Engineer: The target is a DUF2384 domain-containing protein from the FCB group of bacteria. Its sequence is: MSPSSKKKNKPIGTYVWASEGAKPLAASTISADAPSGPSYGSSAGLSFKDTGTLIRQLKRGLPMTAFDDLQGAMAVPAKTLASAANIAVRTLNRRRKEGRLQTDESERLFRIAVLYDRAIEVLGDQERARAWFKEPKKALGMKTPLQYADTEPGAREVENLLGRLEYGVFS

The starting design is a 72-residue minibinder: SLEEEMRAKMRLNVGRGQARAAKFGTRAEFRARIERNVRDVFEEILGVTSEEAIQAFTSEVVDTFWGAKEAQ

Folding the sequences together gives this model.
């Protein structure tokens, strides 16, 4: 069963990026109909049935447990994850008291969670994904994937690298 | 290990490997393309600079997919 979402369509709670061997996931954010596999966002403790539910949760703001769960899954300091999500430490402290992130903060955290879950899938286990995300990459000008994911174009490039890992030998 | 994971990806991409091999007239041309791609992935994305690792994986890919092409 190949990745990249195959033959399929996606709610969240679960979806599969990697369901077709040939197809990068660039246009597909959530696969509505594929059962199976870890849902993207699961490292942040998230599970969505469909795109509409995801959008509503992001607009409402993800709970602070999403930040804590992703931090634990990636095994990085809170400051490091906050930097990648463009959340100042002072703001993060305030969000902990409030219990929820703002919409834009939630979108950025979700973006990182999706990349990390895809890295687990592409690299085959969590320890490899952790190491990969924290090690400088020549393809990223010797920045780490986590550092590079702090902007939308940078996150896209990190996703592109994961696709090149999956398919690039035969390109 | 990382090499084992890359071999697993090779197995998942059999159709792509076969299609790529079909586009080359010689084993040497195919190998040059695969080596360039393996070096890019290993060095640029994985941080693996071992020439031995790059050449070993390249040879395995070429042996697998050029051998299959010749059997056709």
């Amino acid at each position: 069963m190949s990745p990249s979402s195959k033959k399929k369509n996606k709610p969240i709670g679960t979806y599969v990026w990697a369901s077709e061997g040939a197809k990068p996931l660039a246009a597909s954010t959530i696969s509505a109909d594929a059962p199976s596999g870890p849902s993207y966002g699961s490292s942040a403790g998230l599970s969505f049935k469909d795109t509409g539910t995801l959008i509503r949760q992001l607009k409402r703001g993800l709970p602070m447990t999403a930040f804590d769960d992703l931090q634990g899954a990636m095994a990085v300091p809170a400051k490091t994850l906050a930097s990648a999500a463009n959340i100042a430490v002072r703001t993060l402290n305030r969000r902990r008291k409030e219990g929820r992130l703002q919409t834009d903060e939630s979108e950025r955290l979700f973006r990182i969670a999706v990349l990390y879950d895809r890295a687990i899938e592409v690299l085959g286990d969590q320890e490899r994904a952790r190491a990969w995300f924290k090690e400088p990459k020549k393809a990223l000008g010797m920045k780490t994937p986590l550092q590079y994911a702090d902007t939308e174009p940078g996150a896209r490039e990190v996703e592109n690298l994961l696709g090149r890992l999956e398919y690039g030998v035969f390109s | 290990s990382l090499e084992e994971e890359m071999r697993a990806k090779m197995r998942l991409n059999v159709g792509r490997g076969q299609a790529r091999a079909a586009k080359f007239g010689t084993r040497a041309e195919f190998r040059a393309r695969i080596e360039r791609n393996v070096r890019d992935v290993f060095e640029e994305i994985l941080g693996v600079t071992s020439e031995e690792a790059i050449q070993a994986f390249t040879s395995e890919v070429v042996d697998t997919f050029w051998g299959a092409k010749e059997a056709q």

Where does it sit?

Analyst: Mainly on the target's C-terminal stretch, Leu161 to Ser171, with further contacts between Val122 and Ala139. Any residue I number above 72 is the target's; the rest are the binder's. All these structures and outcomes are computed rather than measured, and real binding may differ.

Engineer: Which direction does binding move with isoleucine in place of Arg20 and aspartate in place of Ile45?

Analyst: Sharply downward, by prediction. In the parent, Arg20 hydrogen-bonds to the Phe170 backbone, and Ile45 rests against Trp132, Leu161 and Arg164. The variant has no reliable placement, but burying a charge in that largely nonpolar patch is probably costly.

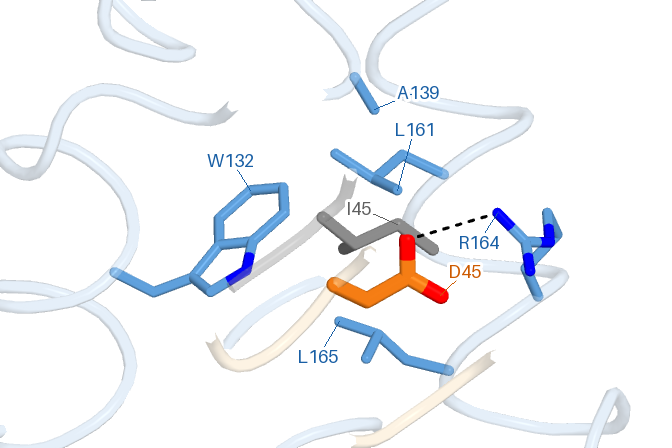
Aspartate in place of Ile45 near target Trp132 and Leu161, with the old side chain gray, the new orange and target residues blue. The close-ups each come from a single predicted structure, whose polar contacts are dashed; the text follows the consensus of the predictions, so the two can differ.

Engineer: Do serine in place of Asn37 and tryptophan in place of Leu46 give the target a stronger partner?

Analyst: No, a far weaker one is predicted, with no dependable pose. In the parent's helix 2, Asn37 hydrogen-bonds to the Val169 and Ser171 backbones, while Leu46 touches Leu165. Serine may be too short, or tryptophan too bulky.

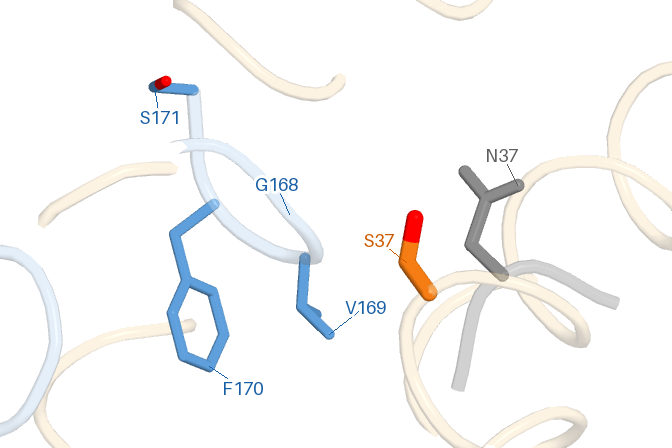
Serine in place of Asn37, beside target Gly168 to Ser171.

Engineer: Before I order arginine in place of both Leu12 and Glu44, does that hurt binding?

Analyst: No, it is predicted to help greatly, and this becomes the parent. Leu12 has no steady contact, whereas Arg12 forms a salt bridge with Glu166, as does Lys9 in the shifted pose. Arg44 keeps the backbone bonds to Lys138 and Ala139 but loses the Lys138 salt bridge and lies near the positive Arg164. Arg12 looks the likelier contributor, though this step cannot separate them.

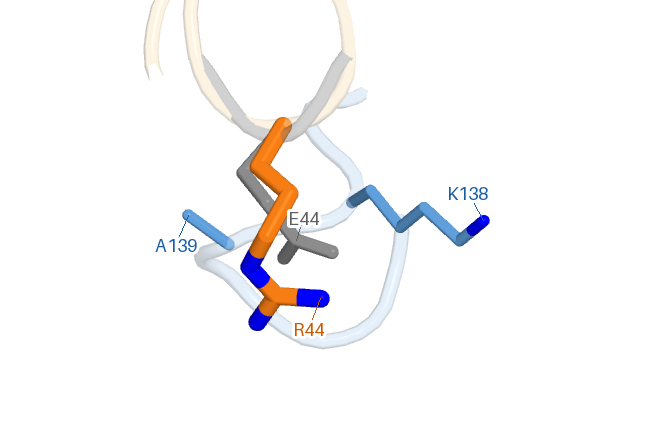
Arginine in place of Glu44, beside target Lys138 and Ala139.

Engineer: Any binding penalty from phenylalanine in place of Leu2 and glutamine in place of Gly17?

Analyst: Yes, a large predicted penalty. These helix 1 positions only graze Arg128 and Phe170, respectively, and the variant cannot be placed confidently, so the contacts leave the loss unexplained.

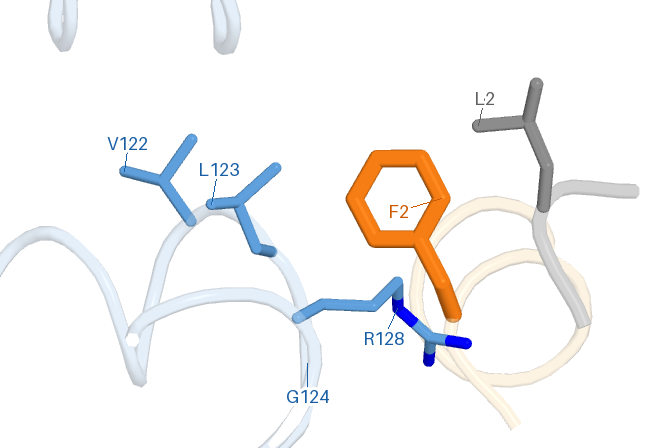
Phenylalanine in place of Leu2, overlaid on the parent's pose near target Arg128.

Engineer: Would methionine in place of Ile34 and phenylalanine in place of Leu46 hurt how the binder sticks?

Analyst: Yes, it is predicted to hurt badly, leaving no trustworthy pose. Ile34 only brushes Val169, while Leu46 sits against Leu165, where a rigid ring might fit poorly.

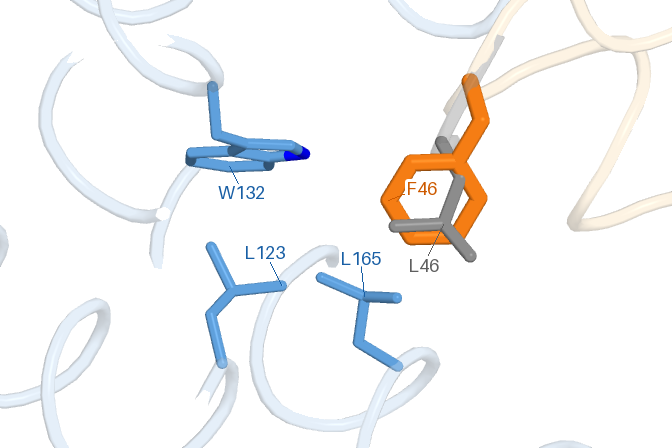
Phenylalanine in place of Leu46, overlaid on the parent's pose near target Trp132 and Leu165.

Engineer: With leucine in place of Glu5 and lysine in place of Arg33, does the binder retain less affinity?

Analyst: No, it is predicted to hold more, and both mutations carry forward. Leu5 touches Leu123 as the glutamate does, and a nonpolar side chain plausibly suits that neighbor better. Lys33 gives up a hydrogen bond to the Ser171 backbone, and the pose shifts.

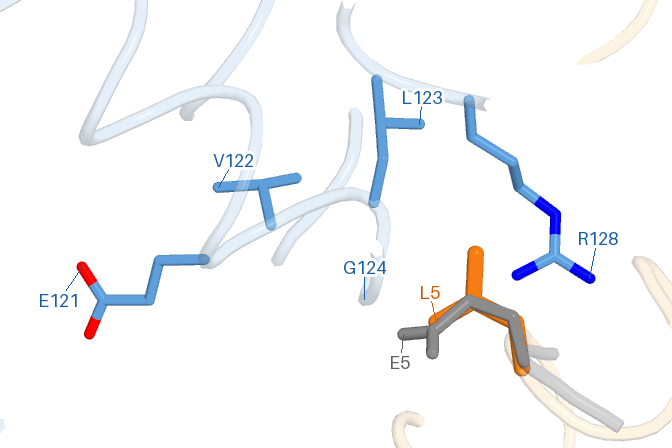
Leucine in place of Glu5, near target Leu123 and Arg128.

Engineer: Which way does binding move with arginine in place of Leu46 and histidine in place of Phe65?

Analyst: Far downward, as modelled. Arg46 still meets Leu165 and adds a backbone hydrogen bond to Lys137; His65, on helix 3, still meets Phe170. Both put polar groups against hydrophobic partners, which may explain the drop.

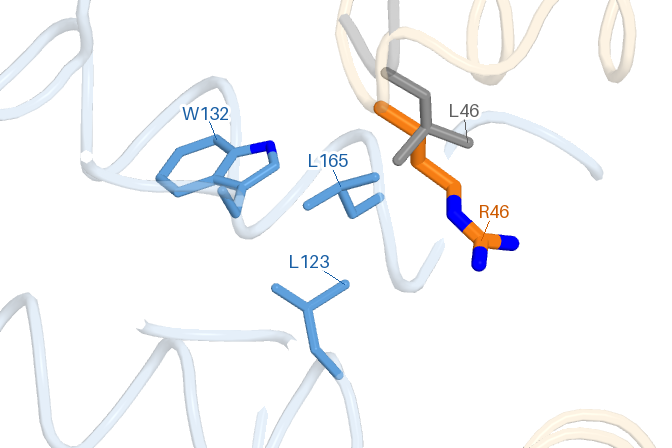
Arginine in place of Leu46, near target Leu123, Trp132 and Leu165.

Engineer: Could you check whether leucine in place of Met10 and asparagine in place of Arg44 make a stronger partner?

Analyst: The prediction is a weaker one. Leu10 preserves the contact with Phe170. Asn44 loses the backbone bond to Lys138 and the packing against Ala139, suggesting that a short polar side chain fits this target loop less well.

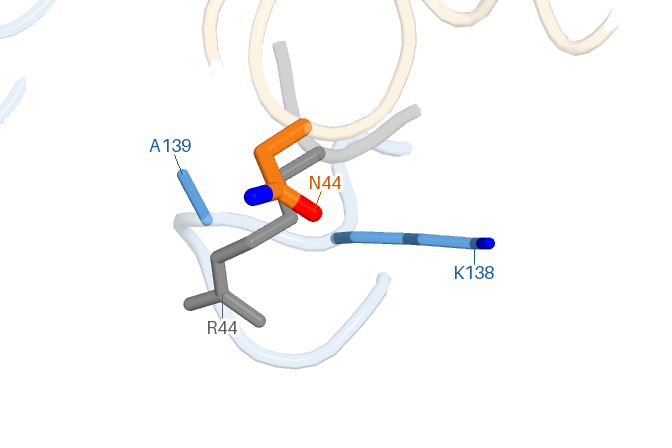
Asparagine in place of Arg44, beside target Lys138 and Ala139.

Engineer: Before phenylalanine in place of Leu2 and tyrosine in place of Asn13 go on the order sheet, do they hurt?

Analyst: No, they are predicted to be essentially neutral, so the parent stays. Phe2 skims Arg128, as leucine does. Tyr13 keeps the Phe170 contact, reaches Tyr167 and hydrogen-bonds to Glu166, but extra contacts need not bring a net gain.

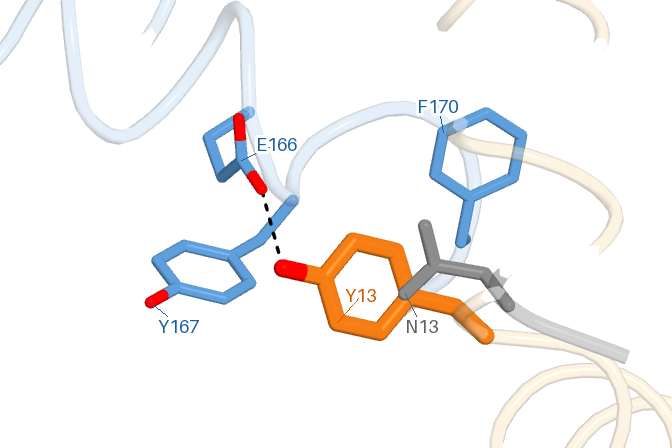
Tyrosine in place of Asn13, near target Glu166, Tyr167 and Phe170.

Engineer: Any penalty from leucine in place of Arg20 and methionine in place of Arg44?

Analyst: None; it is a predicted bonus, and this is the new parent. Leu20 trades a hydrogen bond to the Ser171 backbone for packing against Phe170, while still touching Ser171. Met44 keeps arginine's contacts with Lys138 and Ala139 without a positive charge near Arg164. Either change could help, as could the shifted pose, which brings Arg16 against Tyr167.

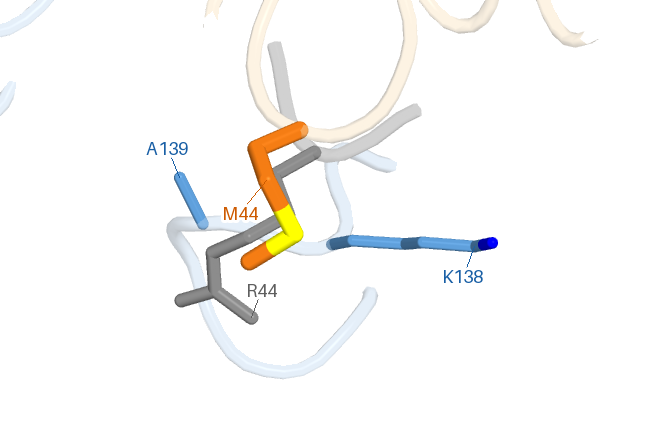
Methionine in place of Arg44, beside target Lys138 and Ala139.

Engineer: Would alanine in place of Leu20 and phenylalanine in place of Leu46 hurt binding?

Analyst: Yes, a large loss is expected. Ala20 reaches Phe170 but no longer Ser171. Phe46 adds Trp132 to its Leu165 contact, yet the binder shifts, with Val41 leaving Leu165 and Met10 leaving Phe170. The ring may disturb the surrounding fit.

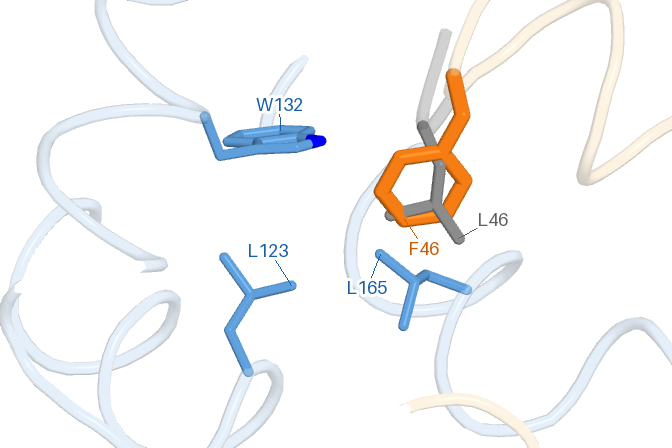
Phenylalanine in place of Leu46, near target Trp132 and Leu165.

Engineer: Does the variant with valine in place of Asn37 and leucine in place of Ile45 retain less affinity?

Analyst: Yes, far less, by prediction. Valine's side chain cannot make asparagine's hydrogen bonds to the backbone of Gly168, Val169 and Ser171. Leu45 keeps its backbone bond to Trp132 but stops packing against it, so side-chain branching may matter too.

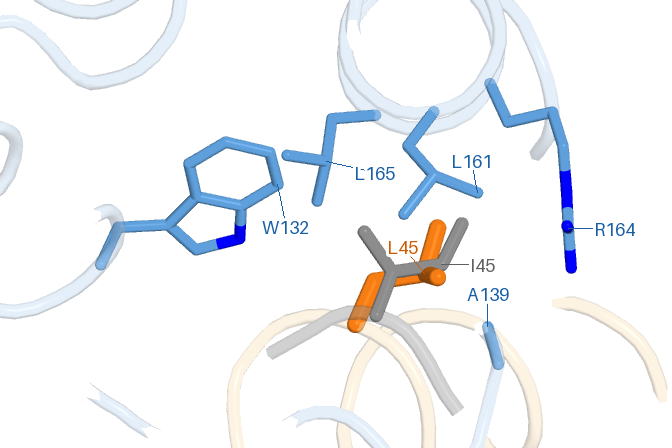
Leucine in place of Ile45, near target Trp132, Leu161 and Leu165.

Engineer: Where does binding go with lysine in place of both Arg16 and Leu46?

Analyst: Steeply downward in the prediction. Lys16 retains the contacts with Tyr167 and Phe170. Lys46 abandons Leu165 for a salt bridge with Glu135, seemingly a poor exchange for hydrophobic packing.

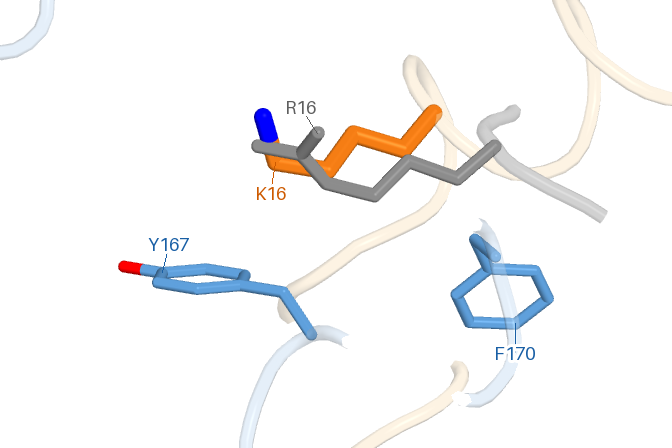
Lysine in place of Arg16, beside target Tyr167 and Phe170.

Engineer: Do leucine in place of Phe42 and asparagine in place of Met44 make a stronger partner?

Analyst: No, a weaker one, as computed. Neither residue at 42 steadily touches the target, though an effect within the binder is possible. Asn44 again loses the Lys138 backbone bond and the Ala139 packing.

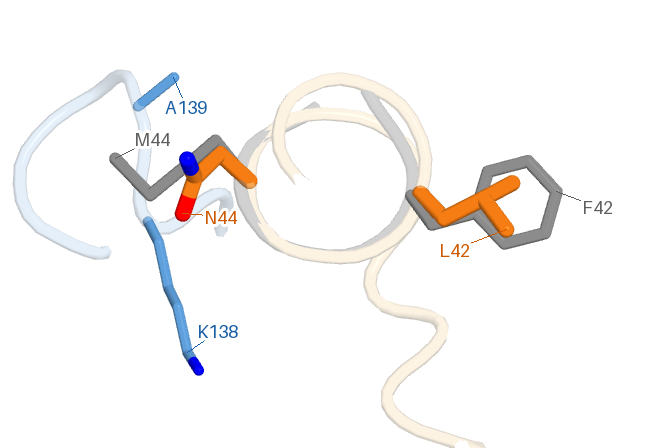
Asparagine in place of Met44 and leucine in place of Phe42, with target Lys138 and Ala139.

Engineer: Before I order histidine in place of Lys9 and serine in place of Arg16, do they hurt?

Analyst: Yes, predicted binding suffers greatly. His9 hydrogen-bonds to the Val122 and Leu165 backbones but lacks lysine's salt bridge to Glu166. Ser16 loses Tyr167 and scarcely reaches Phe170. Both positions may need their long side chains.

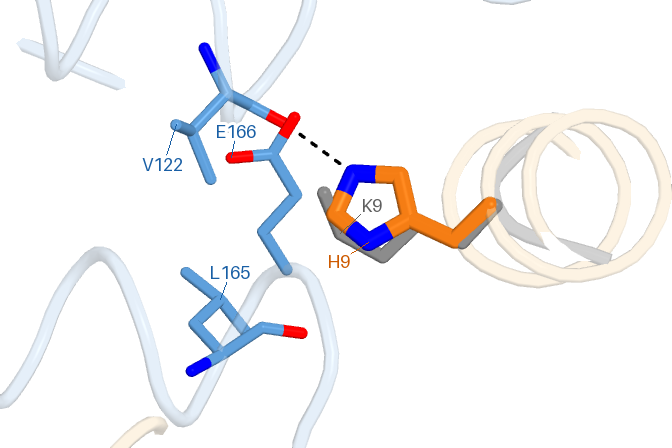
Histidine in place of Lys9 near target Val122, Leu165 and Glu166, with the parent overlaid on the new pose.

Engineer: Any penalty from valine in place of both Asn13 and Asn37?

Analyst: Yes, a heavy one is predicted. The valines still touch Phe170 and Val169, respectively, but position 13 loses its hydrogen bond to the Glu166 backbone, and 37 loses those to the target's tail. Packing alone seems an inadequate substitute.

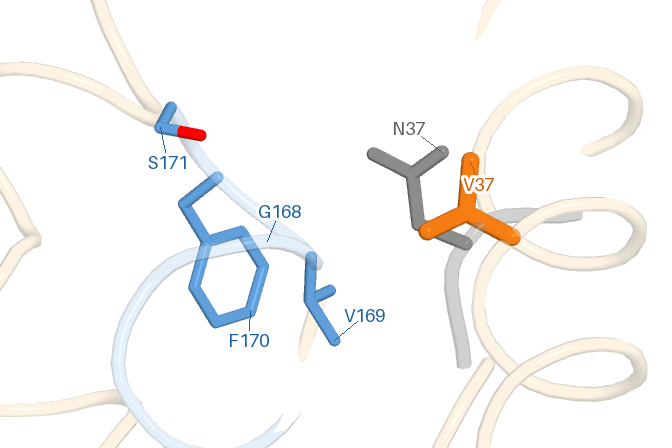
Valine in place of Asn37, beside target Gly168 to Ser171.

Engineer: Would phenylalanine in place of both Met10 and Asn37 hurt how it sticks?

Analyst: Yes, it is predicted to hurt severely. Phe37 lies against Gly168 and Val169 without asparagine's hydrogen bonds, and position 10 switches from Phe170 to Val169. The shifted binder also loses the Arg12 salt bridge to Glu166, perhaps because the rings crowd the site.

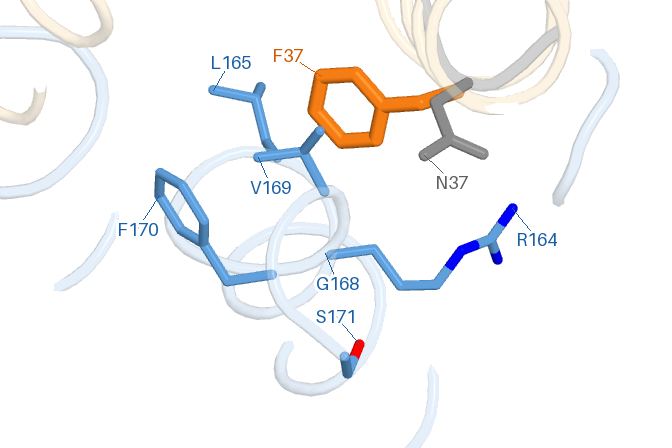
Phenylalanine in place of Asn37, near target Gly168 and Val169.

Engineer: Which design comes out best overall?

Analyst: The one carrying Leu5, Arg12, Leu20, Lys33 and Met44, predicted to bind far better than the start, with a confidently modelled interface: SLEELMRAKMRRNVGRGQALAAKFGTRAEFRAKIERNVRDVFEMILGVTSEEAIQAFTSEVVDTFWGAKEAQ

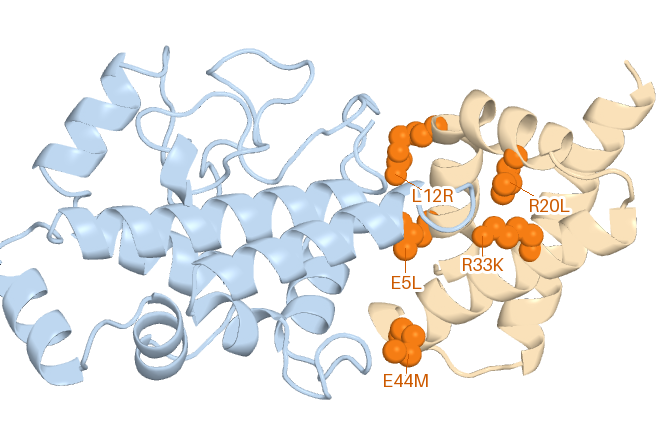
The final complex, with the target pale blue, the binder pale orange and side chains that differ from the start as orange spheres.

Engineer: So what does this target want from a binder?

Analyst: The predictions favor Asn37 to hydrogen-bond with the tail's backbone, aliphatic Ile45 and Leu46 against the patch around Leu165, and a long, uncharged Met44 along Lys138 and Ala139. On helix 1, they favor positive Lys9 and Arg12 beside Glu166, and nonpolar Leu5 against Leu123. Met10, Asn13, Arg16, Leu20 and Phe65 surround Phe170.

Because the mutations come in pairs, individual preferences remain inferences. Still, the predictions argue against charge at 45 or 46, aromatic rings at 46, short polar residues at 16 or 44, and giving up the hydrogen bonds of Asn37.